Minibinder design against a bacterial BRCT domain-containing protein

Target sequence: MRKAYLLVHSETLGSRDQVKAVLNRLPEVLTWRYDLPHSFYILSEADAGTLARRIREESGNKGRFIVTEIASNKYGWLTPESWYLINQKRTKPKS

Starting binder: GSGSEDSESGSNDEDLDAKGFTDEQRAALARFYALQDAFMVARAAGDKRRARRARIALFRHMRSPEFKALFTDEELAEVVADVRRKVAQ

Predicted complex (target, then binder):
């Protein structure tokens, strides 16, 4: 089952571009999206501990960050695409 | 790149690599979130009339063909249930 995660990271994990490159190398990451600094929305079937361990390993085993599953009790102002990803756990309507 | 925007996405799943939303799909989704926000803002302000108008418009939009097309039947039921719960708070 796909889960939507919020990753928030410091520069000690890497720059946005470096974290992007890490996520692109991880088969556990089905998709990622950002619309905020220092953060990514991630779709994955893995649990948070597994996802966090893989991210840390691919980032040189250093840096501060958190990966948390996005709960139903949430609100904010994001792009519609980000909300769709978070809530429907896919990037576009099914045909 | 140019237009240094605050958003981007990437996918390692081919089903998730397809083209994004059409303009119509994005507009329907954006309207849904705008109506939810209008309701939440009005309720927080104690403006019962504005909250009622926003709620009516929100549920009308959720019944529209363009909104329904964004979801499977199961997803739509969950979306409606979530909205009903938020409205009842």

All structures here were computed, and the effect of each swap was inferred from the modelled interface rather than measured.

Round 1 swapped F21->Y in a binder loop and E75->S in helix 4, and predicted affinity was far lower. F21 had rested against target E81, Y84, K92 and P93, while E75 formed a salt bridge with target R90. Serine cannot keep that charge pairing and tyrosine adds a polar hydroxyl, but the variant could not be placed reliably, so the cause stayed open. The starting design remained the running best.

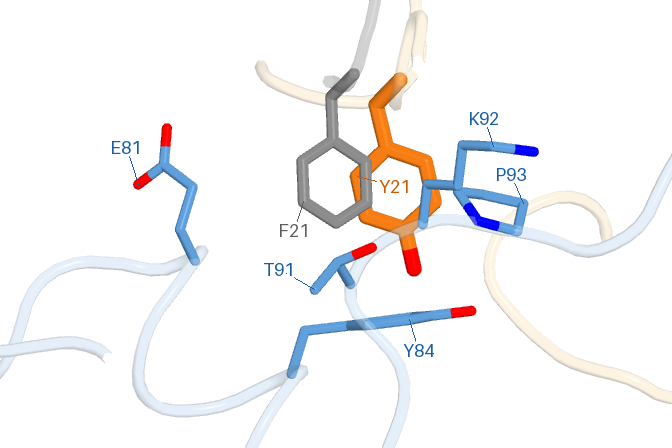
F21->Y overlaid on the earlier pose, with the old side chain gray, the new one orange, and target residues including E81, Y84 and P93 blue. These views use one predicted model apiece and draw its polar contacts as dashes; the text counts only contacts that most of the models share.

Round 2 made the loop swaps K19->N and F21->L, which were predicted to improve binding. K19 had only grazed target K92, and N19 made no lasting contact. L21 kept just the packing on target Y84, a ring that binder L70 now touched in place of F71. The L70 backbone also gained a hydrogen bond to target R90. Leucine may have let these neighbours settle better, though losing a positive charge near K92 could also have helped. Both swaps entered the running best.

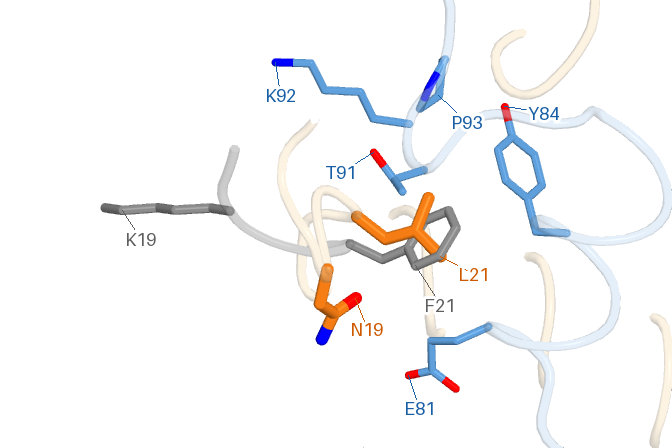
F21->L and K19->N with target E81, Y84, K92 and P93.

In round 3, the loop swaps L16->Y and D17->E left predicted affinity about the same. L16 had touched target R2 and L30, whereas Y16 hydrogen-bonded to R2 and lay against R90. Position 17 went from brushing target T91 to bonding with it through the backbone. These contacts brought no net gain, and neither swap was kept.

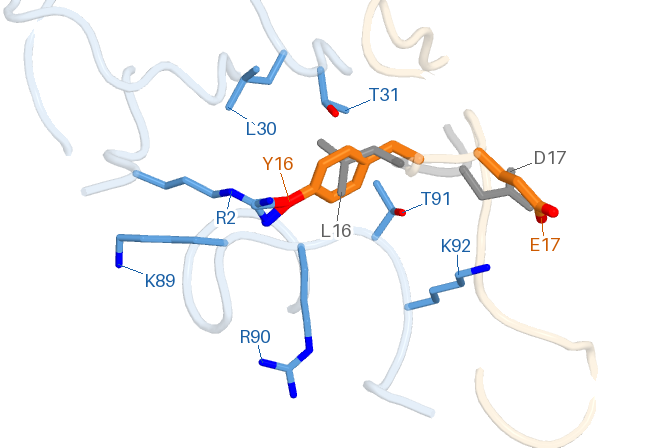
L16->Y and D17->E with target R2, L30, R90 and T91.

Round 4 paired G10->N in the binder's strand with L21->Q, and was predicted to impair binding severely. No dependable pose emerged. G10 had shared backbone hydrogen bonding with target W32, and L21 had covered target Y84. An added side chain might crowd the strand, and polar glutamine could be a poor substitute against an aromatic ring. Both were dropped.

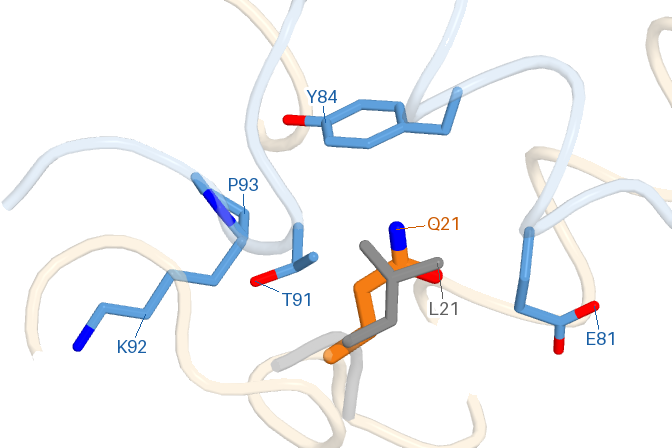
L21->Q with target E81, Y84 and P93.

Predicted affinity was lower in round 5, with N12->F just past the strand and L70->I in helix 3. N12 had hydrogen-bonded to the backbone of target L23, L26, V29 and L30. Phenylalanine has no polar side-chain groups and merely leaned on target R25, L26 and P27. I70 kept its backbone bond to target Y84 but lost the one to R90, and packed on P93 instead of Y84. Either loss could have mattered, and the running best stood.

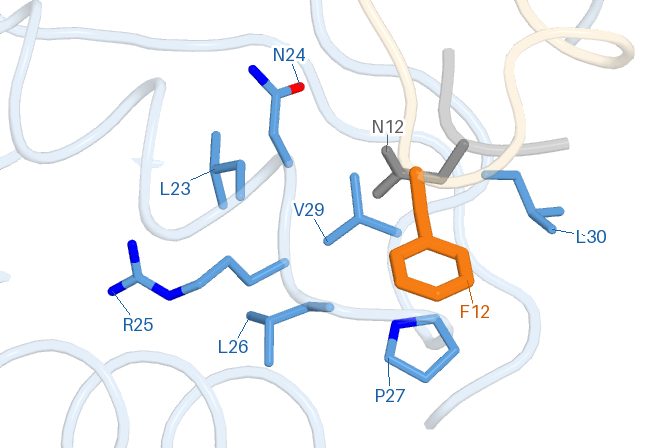
N12->F with target L23, L26, P27, V29 and L30.

Round 6 put E8->I and G10->I into the strand, with little change in predicted affinity. E8 had formed a salt bridge with target K20 and hydrogen bonds with Y34. Neither isoleucine held on to the target, the binder shifted, and its S7, S9 and S11 lost contacts too. The contacts did not explain why so much loss cost so little. The swaps were set aside.

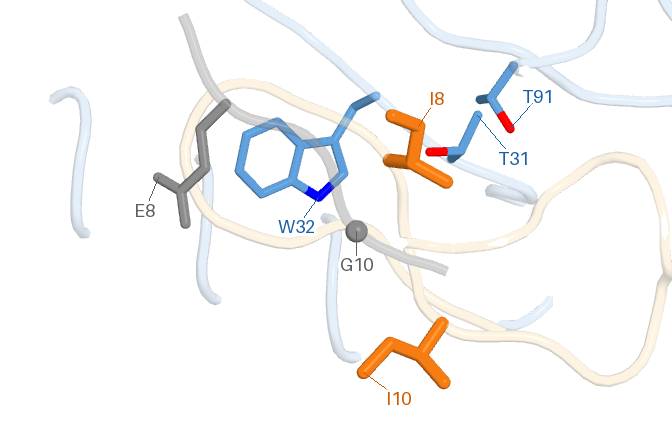
E8->I and G10->I near target T31, W32 and T91, with the old binder overlaid on the new pose.

Round 7 tried S9->D in the strand and Y33->F in helix 1, and predicted binding was essentially unchanged. D9 added a salt bridge to target R33, which serine had only touched. F33 stayed on target W83 but no longer reached P80. Small gains and losses may have cancelled, and neither swap was carried forward.

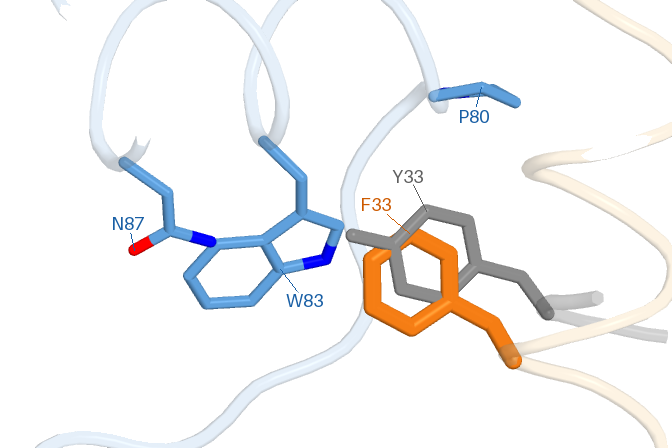
Y33->F with target P80, W83 and N87.

With L21->F and E75->D in round 8, predicted affinity was much lower. The shorter D75 still paired with target R90, and F21 spread across target E81, Y84, T91, K92 and P93. However, binder F71 displaced L70 on Y84, and L70 lost its backbone bond to R90, reversing the rearrangement of round 2. This suggested that a large ring at 21 hindered its neighbours despite touching more of the target, although D75 may have shared the blame. L21 and E75 stayed.

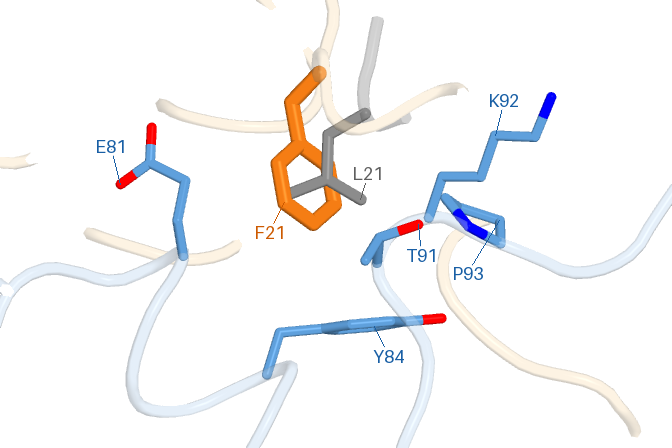
L21->F with target E81, Y84, T91, K92 and P93.

Round 9 combined S7->Q, just before the strand, with S9->E, and predicted affinity was higher. S7 had touched only target D35, while the longer Q7 also reached T79 and hydrogen-bonded to R33. E9 turned a simple contact with R33 into a salt bridge and touched target T31. Both polar side chains plausibly suited this arginine, though the similar bridge from D9 had brought no gain in round 7. The pair joined the running best.

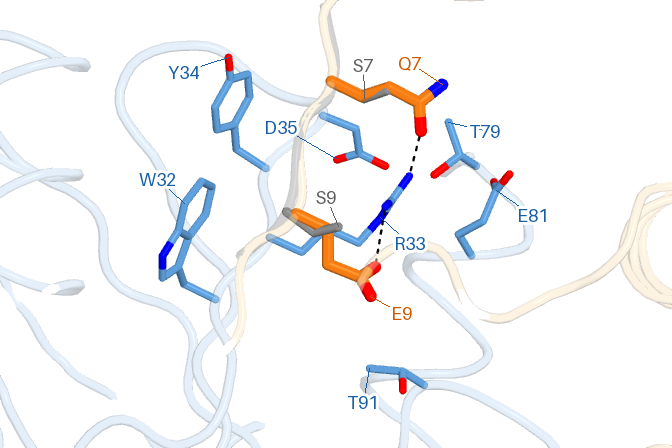
S7->Q and S9->E with target R33, D35 and T79.

The round 10 swaps, G10->F and N12->W, were predicted to impair binding greatly. The binder moved: F10 lay on target D35 instead of pairing with W32, and W12 kept none of the asparagine's bonds. Binder Q7 and E8 also lost contacts. The bulky rings probably did not fit along the target's strand, and both were discarded.

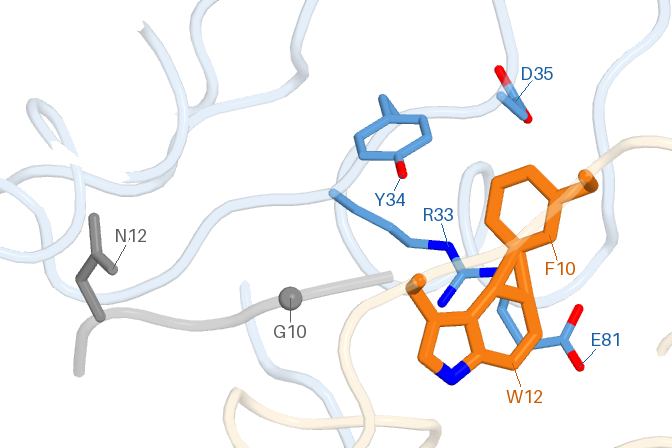
G10->F and N12->W near target R33, Y34 and D35, with the old binder overlaid on the new pose.

Round 11 tested E8->S and N12->Q, which gave lower predicted affinity. S8 preserved the backbone pairing with target Y34 but lost the K20 salt bridge and the W32 packing. Q12 only skimmed the target backbone that N12 had bonded, suggesting that the amide's reach mattered as well as its chemistry. The running best was unchanged.

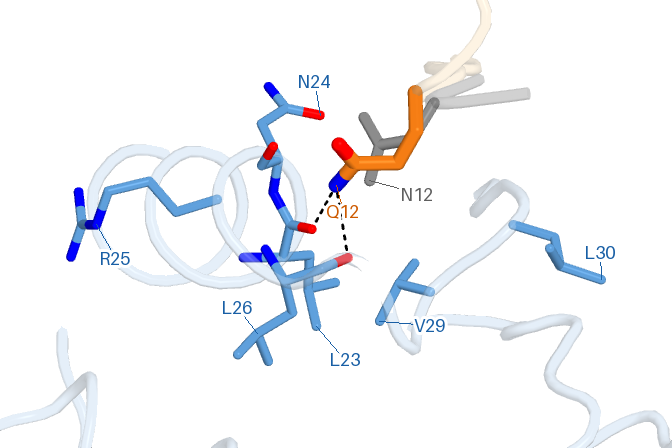
N12->Q with target L23, N24, L26, V29 and L30.

Round 12 introduced L16->D and Y33->K, and predicted affinity was higher. D16 gave up leucine's packing on target R2, L30 and R90, while nearby binder D13 gained a salt bridge with R2. K33 lay on target W83 as tyrosine had, and added a hydrogen bond to the backbone of target G76. Binder D37 gained one to target Y75. An acidic loop may suit this basic patch, and lysine offers both a nonpolar stem and a bonding tip, but the effects were not separated. Both swaps went into the running best.

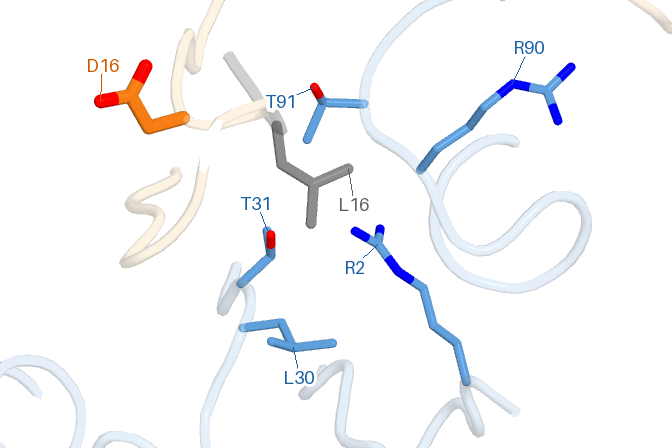
L16->D with target R2, L30, T31 and R90.

In round 13, Q7->S and E9->S made no appreciable difference to predicted binding. The salt bridge to target R33 and the contact with T79 disappeared, but both serines hydrogen-bonded to R33. Small polar residues apparently sufficed in this background. Q7 and E9 were retained.

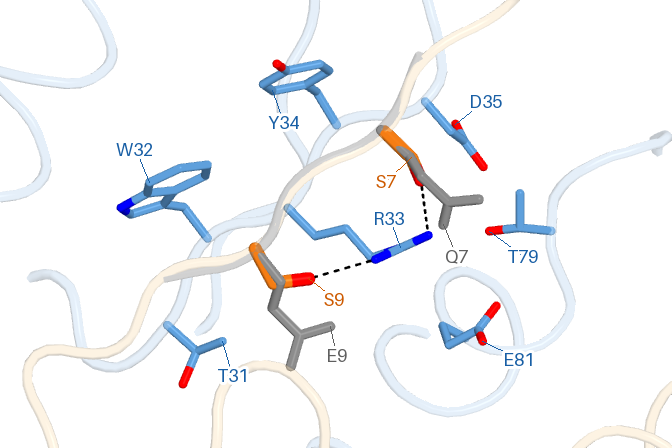
Q7->S and E9->S with target R33, D35 and T79.

Predicted affinity was far lower for L21->Q with K33->M in round 14, and the model found no trustworthy pose. Methionine cannot reproduce lysine's bond to target G76, and glutamine again replaced the nonpolar contact with target Y84. Q21 was common to this round and round 4, making it a suspect, though it was never tested alone. Neither swap was adopted.

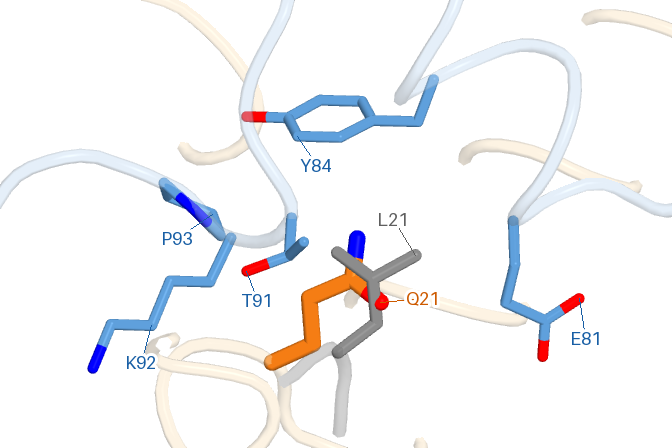
L21->Q near target E81, Y84 and P93, overlaid on the earlier pose.

Round 15 made R26->K in helix 1 and F71->A in the loop after helix 3, a pair predicted to impair binding sharply. R26 had packed on target P80 and formed a salt bridge with E81, and F71 had touched target Q88. Lysine keeps the charge with less reach, and alanine removes a ring that may also support the binder's fold. The pose was too uncertain to tell which mattered, and the running best held.

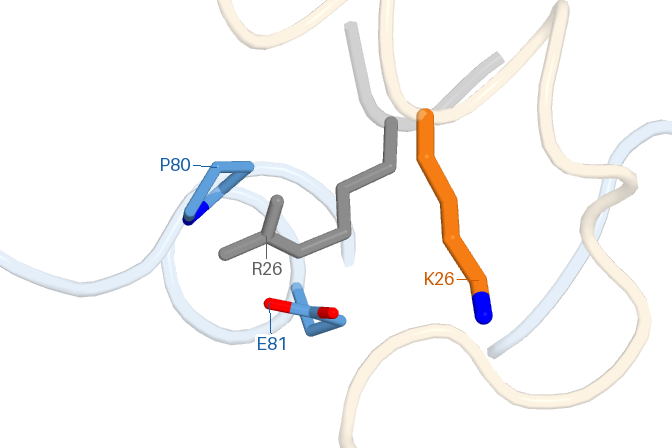
R26->K near target P80 and E81, overlaid on the earlier pose.

In round 16, the loop swap D15->N and the helix 1 swap Q25->M gave much lower predicted affinity. N15 left the vicinity of target K92 and bonded to T31 and W32, while M25 kept the contact with target P93 and added K92. The pose shifted, with binder N12 now at target Y34 and binder D6 and Q7 losing contacts. The strand pairing seemed to have slipped, and both swaps were dropped.

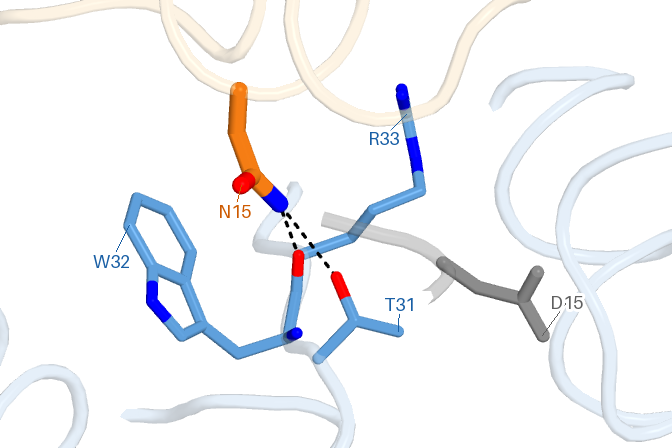
D15->N with target T31, W32 and R33, with the old binder overlaid on the new pose.

The best design overall came from round 12 and carried S7->Q, S9->E, L16->D, K19->N, F21->L and Y33->K. Its interface was confidently modelled, and its predicted affinity was far higher than at the start.

Final binder: GSGSEDQEEGSNDEDDDANGLTDEQRAALARFKALQDAFMVARAAGDKRRARRARIALFRHMRSPEFKALFTDEELAEVVADVRRKVAQ

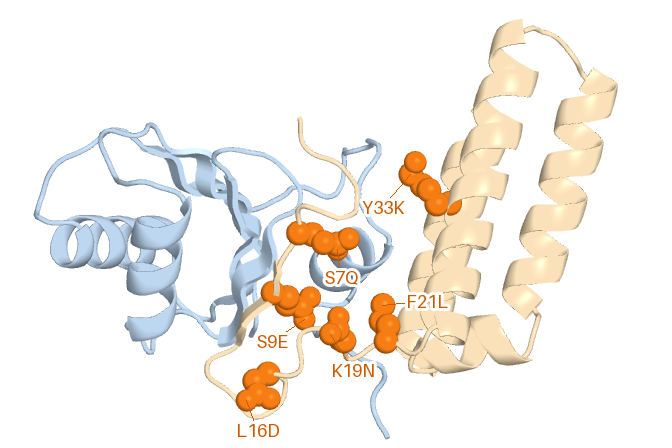
The final complex, with the target pale blue, the binder pale orange and the changed side chains as orange spheres.

Overall, the predictions favored a binder that paired a short strand with target L30 to Y34 and covered the region around target W83 and Y84. Along that strand they favored asparagine at binder position 12 for the target's backbone, and polar residues at 7 and 9 for target R33. E8 and G10 were retained, although round 6 left their necessity uncertain. Acidic binder residues at 6, 8, 13 and 75 met target R16, K20, R2 and R90, and the favored design also had aspartate at 16.

Around target Y84, the predictions favored leucine at binder positions 21 and 70, supported by L29. Nearby, binder R26 met target E81, K33 met G76 and W83, D37 met Y75 and W77, and F71 met Q88. They argued against aromatic or polar replacements for L21, any tested replacement for N12, and the pairs R26->K with F71->A and D15->N with Q25->M. Because every round changed two positions, these preferences for individual residues remained inferences.